The starting design is a helical minibinder of 89 residues, modelled against YcaR, a bacterial protein from the KDO2-lipid A biosynthesis cluster.

Starting design: SREVVKNIAKLFTEGYNKWKDPKEFEKETKKKLSKTVGKEVADEVVELLTKIATTPEEEQDKYIKELLKIFKERPEVASVLVTILFLLQ

Target: MARPEFDPWVRGILRCPIGRHELIDVTDEQGEPALQCAEDCEGPGRRRRYPWRGGIPVLLADDAVVVTVAD

The binder's first helix gathers Val4, Asn7, Ile8 and Leu11 around the target's Trp9. Its fifth helix lies along two target loops, with binder Ser79 and Thr83 hydrogen bonding to the backbone of target Arg15 and Pro57, respectively. Salt bridges join binder Glu76 to target Arg20 and binder Lys35 to target Asp62.

All structures and effects described here are computed predictions, not measurements. Every substitution is in the binder, and each variant is built on, and compared with, the best design so far.

T83S shortens a helix 5 residue that hydrogen bonds to target Pro57 and rests against target Val58 and Leu60. Does it make the modelled association less stable?

Prediction: No, the association becomes more stable, and T83S is kept. Ser83 hydrogen bonds to the backbone of both Pro57 and Leu59 on the target and lies against Leu59, while binder Thr36 gains contact with target Ala61. Losing the methyl group probably lets the hydroxyl fit the loop more closely.

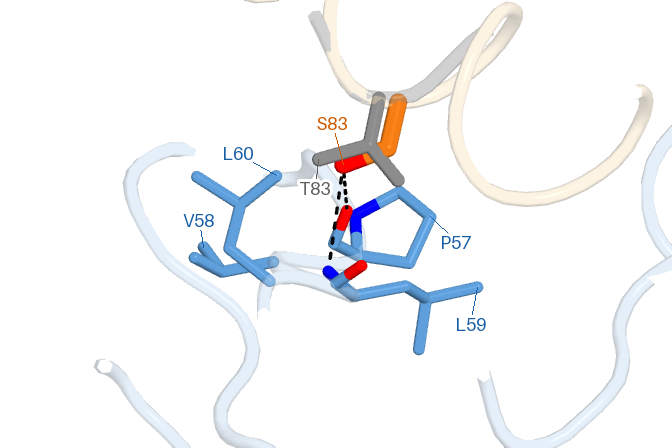
T83S, with the old side chain in gray, the new one in orange and target Pro57, Val58, Leu59 and Leu60 in blue. In every panel, a dashed line is a polar contact in that particular model; some don't hold up in repeat predictions, and the text doesn't count them.

N7E puts an acid in helix 1, where Asn7 touches target Trp9. Does it damage predicted binding?

Prediction: It does; binding suffers. Glu7 still touches the tryptophan, so the contacts do not explain the loss. A negative charge may be costly beside this largely nonpolar ring.

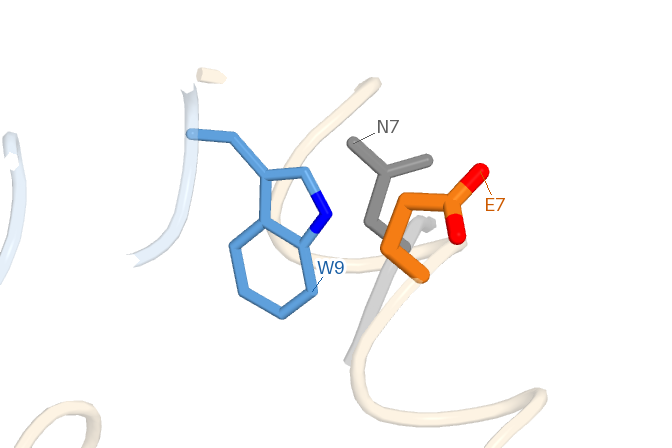
N7E beside target Trp9.

K35R replaces a helix 2 lysine that, in the best design so far, has no steady target contact. Does it leave binding unchanged?

Prediction: Yes, essentially unchanged, and it is not kept. Arg35 forms a salt bridge with target Asp62, but competition from water may leave that pairing worth little.

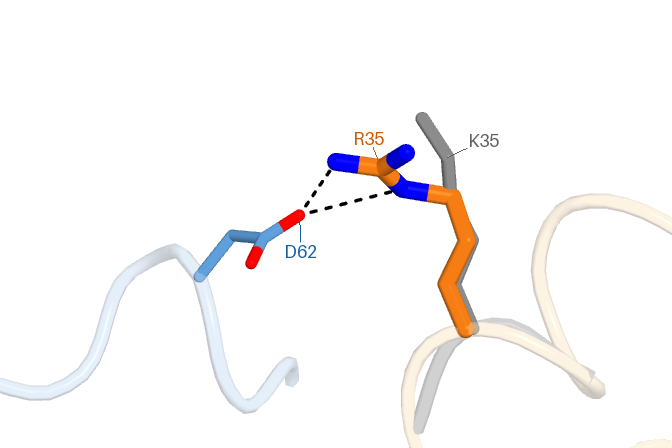
K35R with target Asp62.

R74K alters a binder loop where Arg74 lies near another positive charge, target Arg20. Is this variant going to bind worse?

Prediction: Yes, worse. Lys74 has no steady partner, binder Thr36 loses its contact and backbone hydrogen bond with target Ala61, and binder Glu76 leaves target Pro17. Despite the apparent repulsion, the arginine may help set the binder's position.

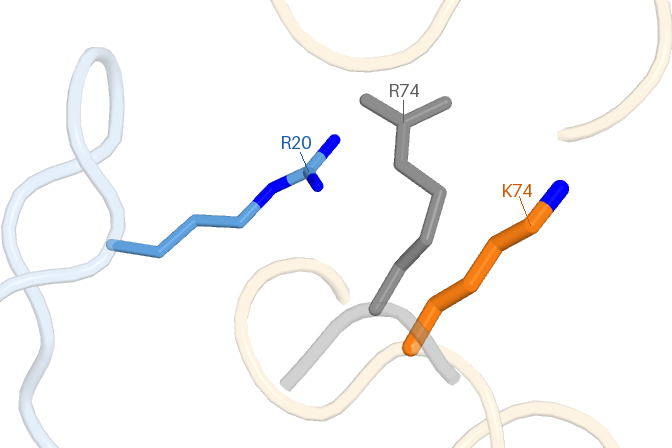
R74K with target Arg20.

I84V trims a helix 5 side chain that sits against target Leu60. Would this variant bind more weakly than the best design so far, or more strongly?

Prediction: Probably neither; the two are roughly equal, and Ile84 stays. Val84 only grazes the leucine, while binder Phe86 picks up target Arg3. Close packing at position 84 seems dispensable.

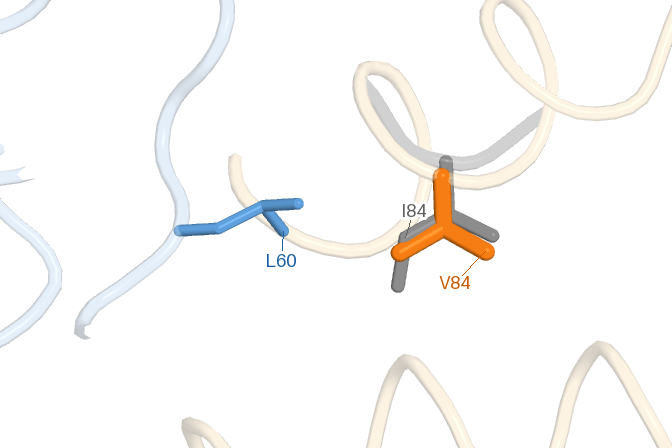
I84V beside target Leu60.

A78K places a long, charged side chain in helix 5, where Ala78 just brushes target Ile13. Does it improve binding?

Prediction: No, it makes binding worse. Lys78 makes fuller contact with the isoleucine, but bringing a charge to a hydrophobic patch may cost more than the contact returns.

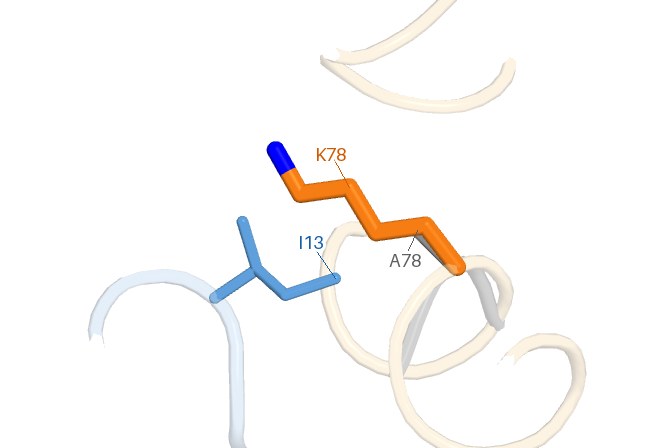
A78K beside target Ile13.

E76Q neutralizes Glu76 in helix 5, which lies against target Pro17 and Arg20 and forms a salt bridge with the latter. Does it make the association less stable?

Prediction: Yes, the association becomes less stable. Gln76 touches both residues, but a hydrogen bond replaces the salt bridge, and binder Thr36 loses its hold on target Ala61. Since the side chains are similar in size, charge is the likely difference.

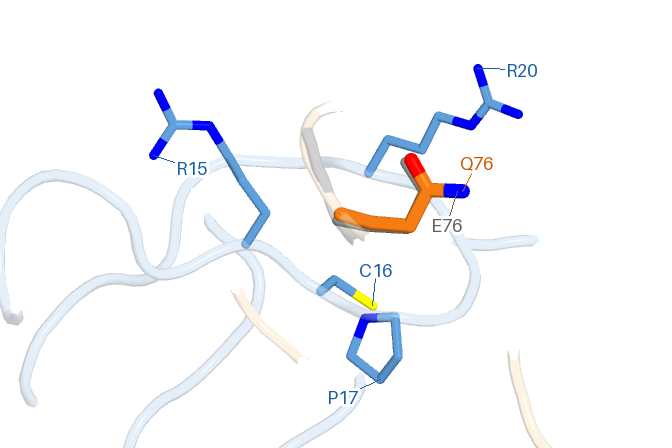
E76Q with target Arg15, Cys16, Pro17 and Arg20.

N7I/T36L/E76F makes three polar residues hydrophobic. Asn7 touches target Trp9, Thr36 meets target Pro17 and Ala61, and Glu76 pairs with target Arg20. Does the combination damage binding?

Prediction: It does; binding suffers badly. The binder cannot be placed reliably, so its new contacts are unknown. Removing both a backbone hydrogen bond and a salt bridge is a plausible cause, though no single substitution can be blamed.

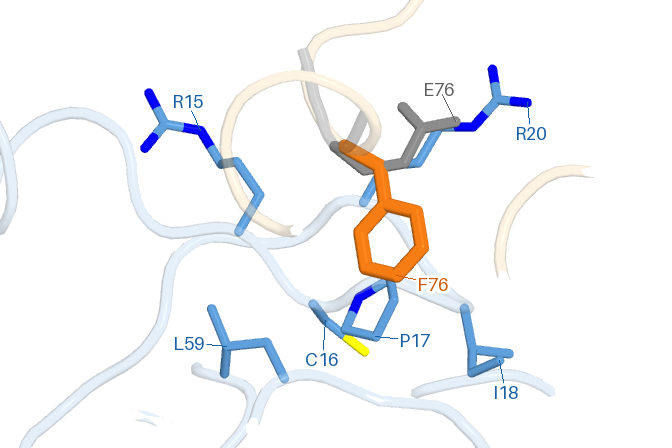
E76F, with the variant laid onto the earlier design's pose, near target Arg15, Pro17, Arg20 and Leu59.

K35R/D61E/L87I changes binder Lys35 and Asp61, in helices 2 and 4, neither in steady contact with the target, and Leu87 in helix 5, which rests on target Ile56. Does it leave binding unchanged?

Prediction: No, binding goes up, and all three are kept. Arg35 pairs with target Asp62, Glu61 has no steady partner, and Ile87 lightly touches target Ile56, Val58 and Leu60. K35R alone is neutral, so the gain presumably involves the other substitutions or the combination.

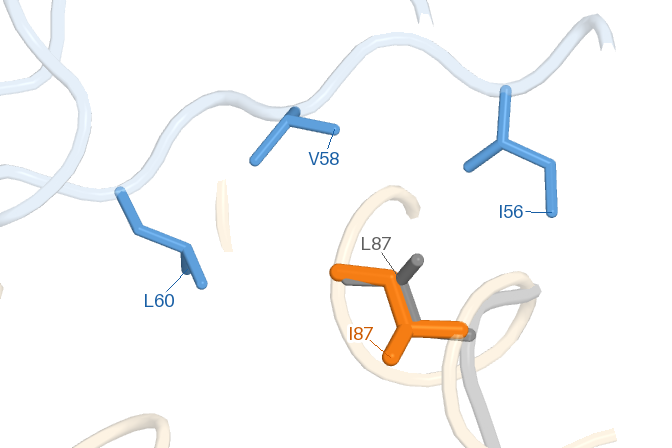
L87I with target Ile56, Val58 and Leu60.

I8P/V82I/F86L changes three hydrophobic contacts. Ile8 touches target Trp9, Val82 touches target Trp9 and Ile13, and Phe86 touches target Val10 and Ile56. Is this variant going to bind worse?

Prediction: Yes, far worse. Pro8 still meets target Trp9, but binder Val4 and Leu11 lose it, and Val4 also leaves target Ile13 and gains target Asp7. Ile82 makes only glancing contacts, and Leu86 lies on target Ile56 and Pro57. Proline may distort helix 1, although its effect cannot be separated from the others.

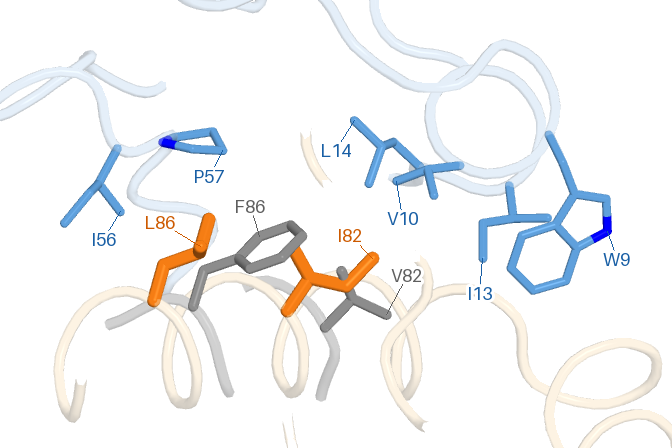
F86L and V82I with target Trp9, Val10, Ile13, Leu14, Ile56 and Pro57.

P75V replaces the loop proline just before helix 5, which scarcely reaches target Ile13. Would this variant bind more weakly than the best design so far, or more strongly?

Prediction: More strongly, most likely, and P75V is kept. Val75 settles against target Arg20. A more flexible loop may let the valine cover the nonpolar part of that side chain.

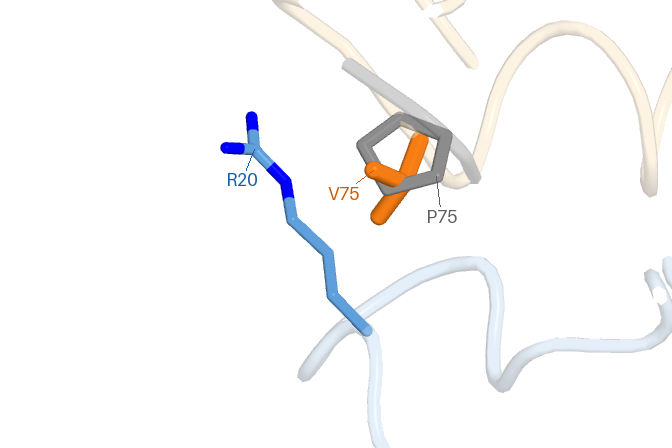
P75V with target Arg20.

K6N/R35K/R74N changes Lys6 in helix 1, which has no steady target contact, Arg35, which pairs with target Asp62, and Arg74, near target Arg20. Does it improve binding?

Prediction: No, it makes binding much worse. Asn6 has no steady partner, Lys35 only skims target Asp62, and Asn74 hardly reaches target Arg20. The loss of either binder arginine could contribute, and removing the like charge brings no net benefit in this combination.

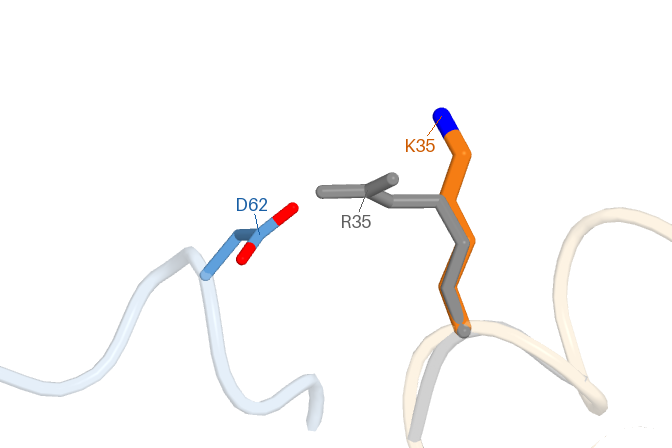
R35K with target Asp62.

T29I/L68S/I84V changes Thr29 in helix 2 and Leu68 in helix 4, neither in steady contact with the target, along with Ile84, which sits on target Leu60. Does it make the association less stable?

Prediction: No, the association becomes more stable, and all three are kept. Ile29 and Ser68 gain no steady partners, and Val84 only grazes the leucine, so the contacts do not explain the gain. With I84V neutral earlier, a subtle adjustment of the binder's own fold is one possibility.

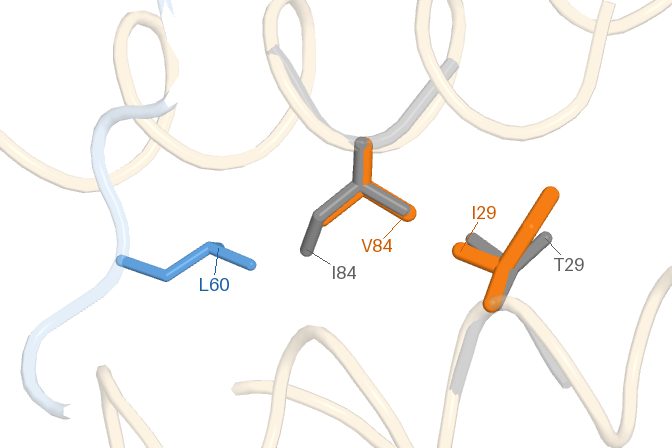
I84V and T29I, with target Leu60.

I8M/T36I/F86M replaces Ile8, on target Trp9; Thr36, which touches target Pro17 and hydrogen bonds to target Ala61; and Phe86, now against target Phe6, Val10 and Ile56. Does it damage binding?

Prediction: It does; binding suffers greatly. Met8 keeps the tryptophan contact, but Ile36 shifts to target Leu60 and Met86 lies on target Ile56 and Pro57. Binder Val82 gains target Val10, while binder Val75 and Glu76 lose target Arg20 and Pro17, respectively. The missing hydroxyl and aromatic ring may both matter.

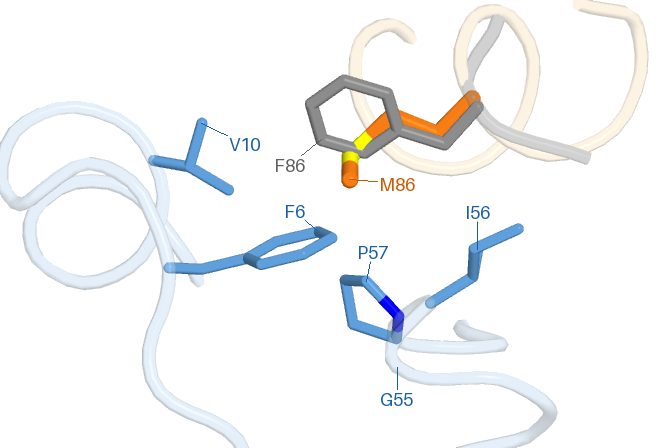
F86M with target Phe6, Val10, Gly55, Ile56 and Pro57.

N7D/A78L/I87F changes Asn7, on target Trp9, and enlarges two residues with only light contacts: Ala78 by target Ile13, and Ile87 by target Ile56, Val58 and Leu60. Does it leave binding unchanged?

Prediction: No, binding drops sharply, and no dependable arrangement of the complex emerges. An acid beside the tryptophan echoes N7E, and the larger side chains may crowd the interface, but these causes cannot be told apart.

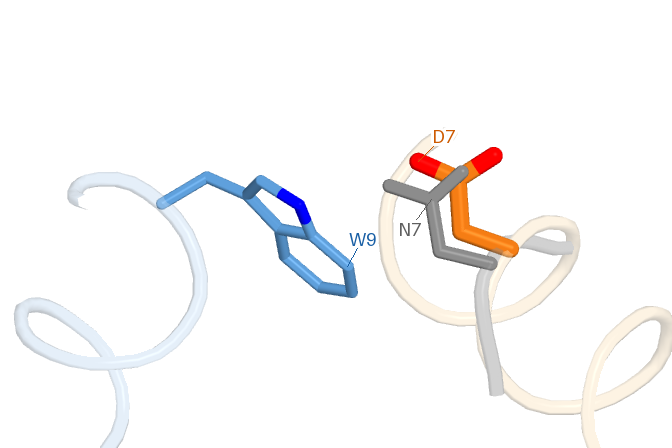
N7D beside target Trp9.

L11F/R35K/E76K changes Leu11, on target Trp9, and the binder's salt bridge partners for target Asp62 and Arg20. Is this variant going to bind worse?

Prediction: Yes, far worse, with the binder's placement too uncertain to assign contacts. Lys76 would face target Arg20 with a like charge, a plausible penalty given E76Q, though the other substitutions may contribute.

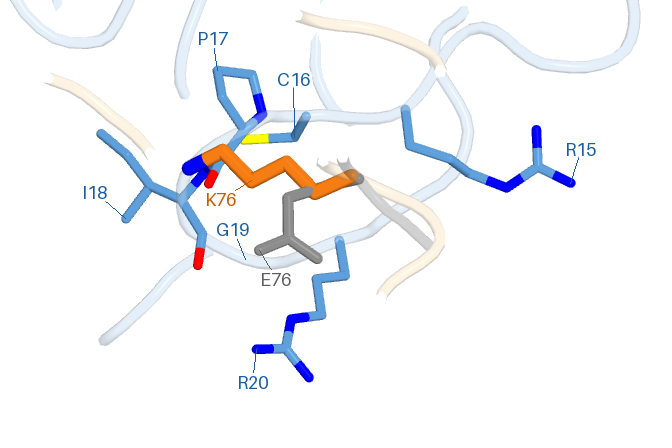
E76K, with the variant laid onto the earlier design's pose, near target Arg15 through Arg20.

I70V shortens a helix 4 residue with no steady target contact. Would this variant bind more weakly than the best design so far, or more strongly?

Prediction: Probably neither; they are roughly equal, and Ile70 stays. Val70 also lacks a steady partner, and the binder apparently tolerates one less carbon here.

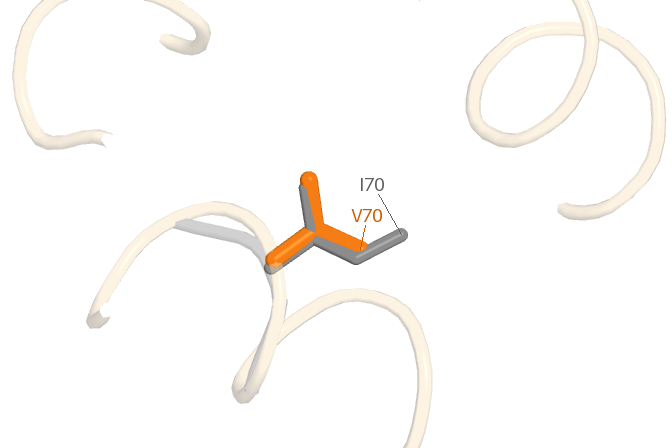
I70V, with no target residue close enough to be drawn.

The best design overall carries T29I/K35R/D61E/L68S/P75V/T83S/I84V/L87I. It is predicted to bind far better than the starting design, with a confidently modelled interface.

Final design: SREVVKNIAKLFTEGYNKWKDPKEFEKEIKKKLSRTVGKEVADEVVELLTKIATTPEEEQEKYIKELSKIFKERVEVASVLVSVLFILQ

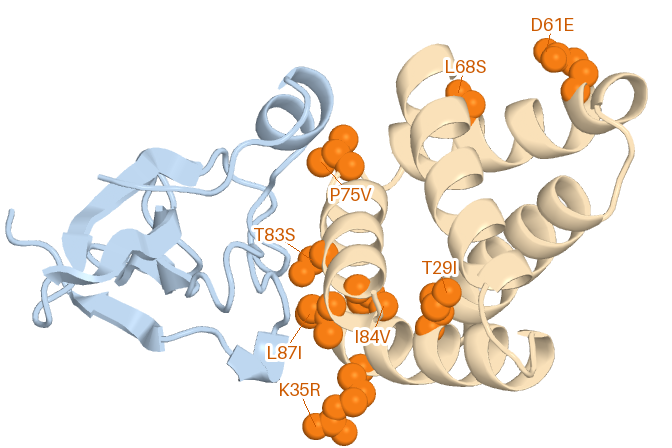
The final complex, with the target in pale blue, the binder in pale orange and the side chains that differ from the start as orange spheres.

The predictions favor a binder that covers the target's hydrophobic surface and meets its loops with small polar groups. Around target Trp9, that means aliphatic side chains at binder positions 4, 8, 11 and 82 and a neutral Asn7, with binder Phe86 spanning target Phe6, Val10 and Ile56. Along the loops, binder Thr36, Ser79 and Ser83 hydrogen bond to the target backbone, with serine preferred to threonine at 83, and binder Val80 covers target Pro17. Target Arg20 is best served by an acid at 76 and valine at 75, with binder Arg74 left in place. Binder Arg35 pairs with target Asp62, though it brings no predicted gain alone.

The predictions argue against glutamate at binder position 7, lysine at 74 or 78, and loss of the charge at 76. With less certainty, because they appear only in combinations, they also disfavor proline within helix 1, hydrophobic replacements for Thr36 and nonaromatic replacements for Phe86.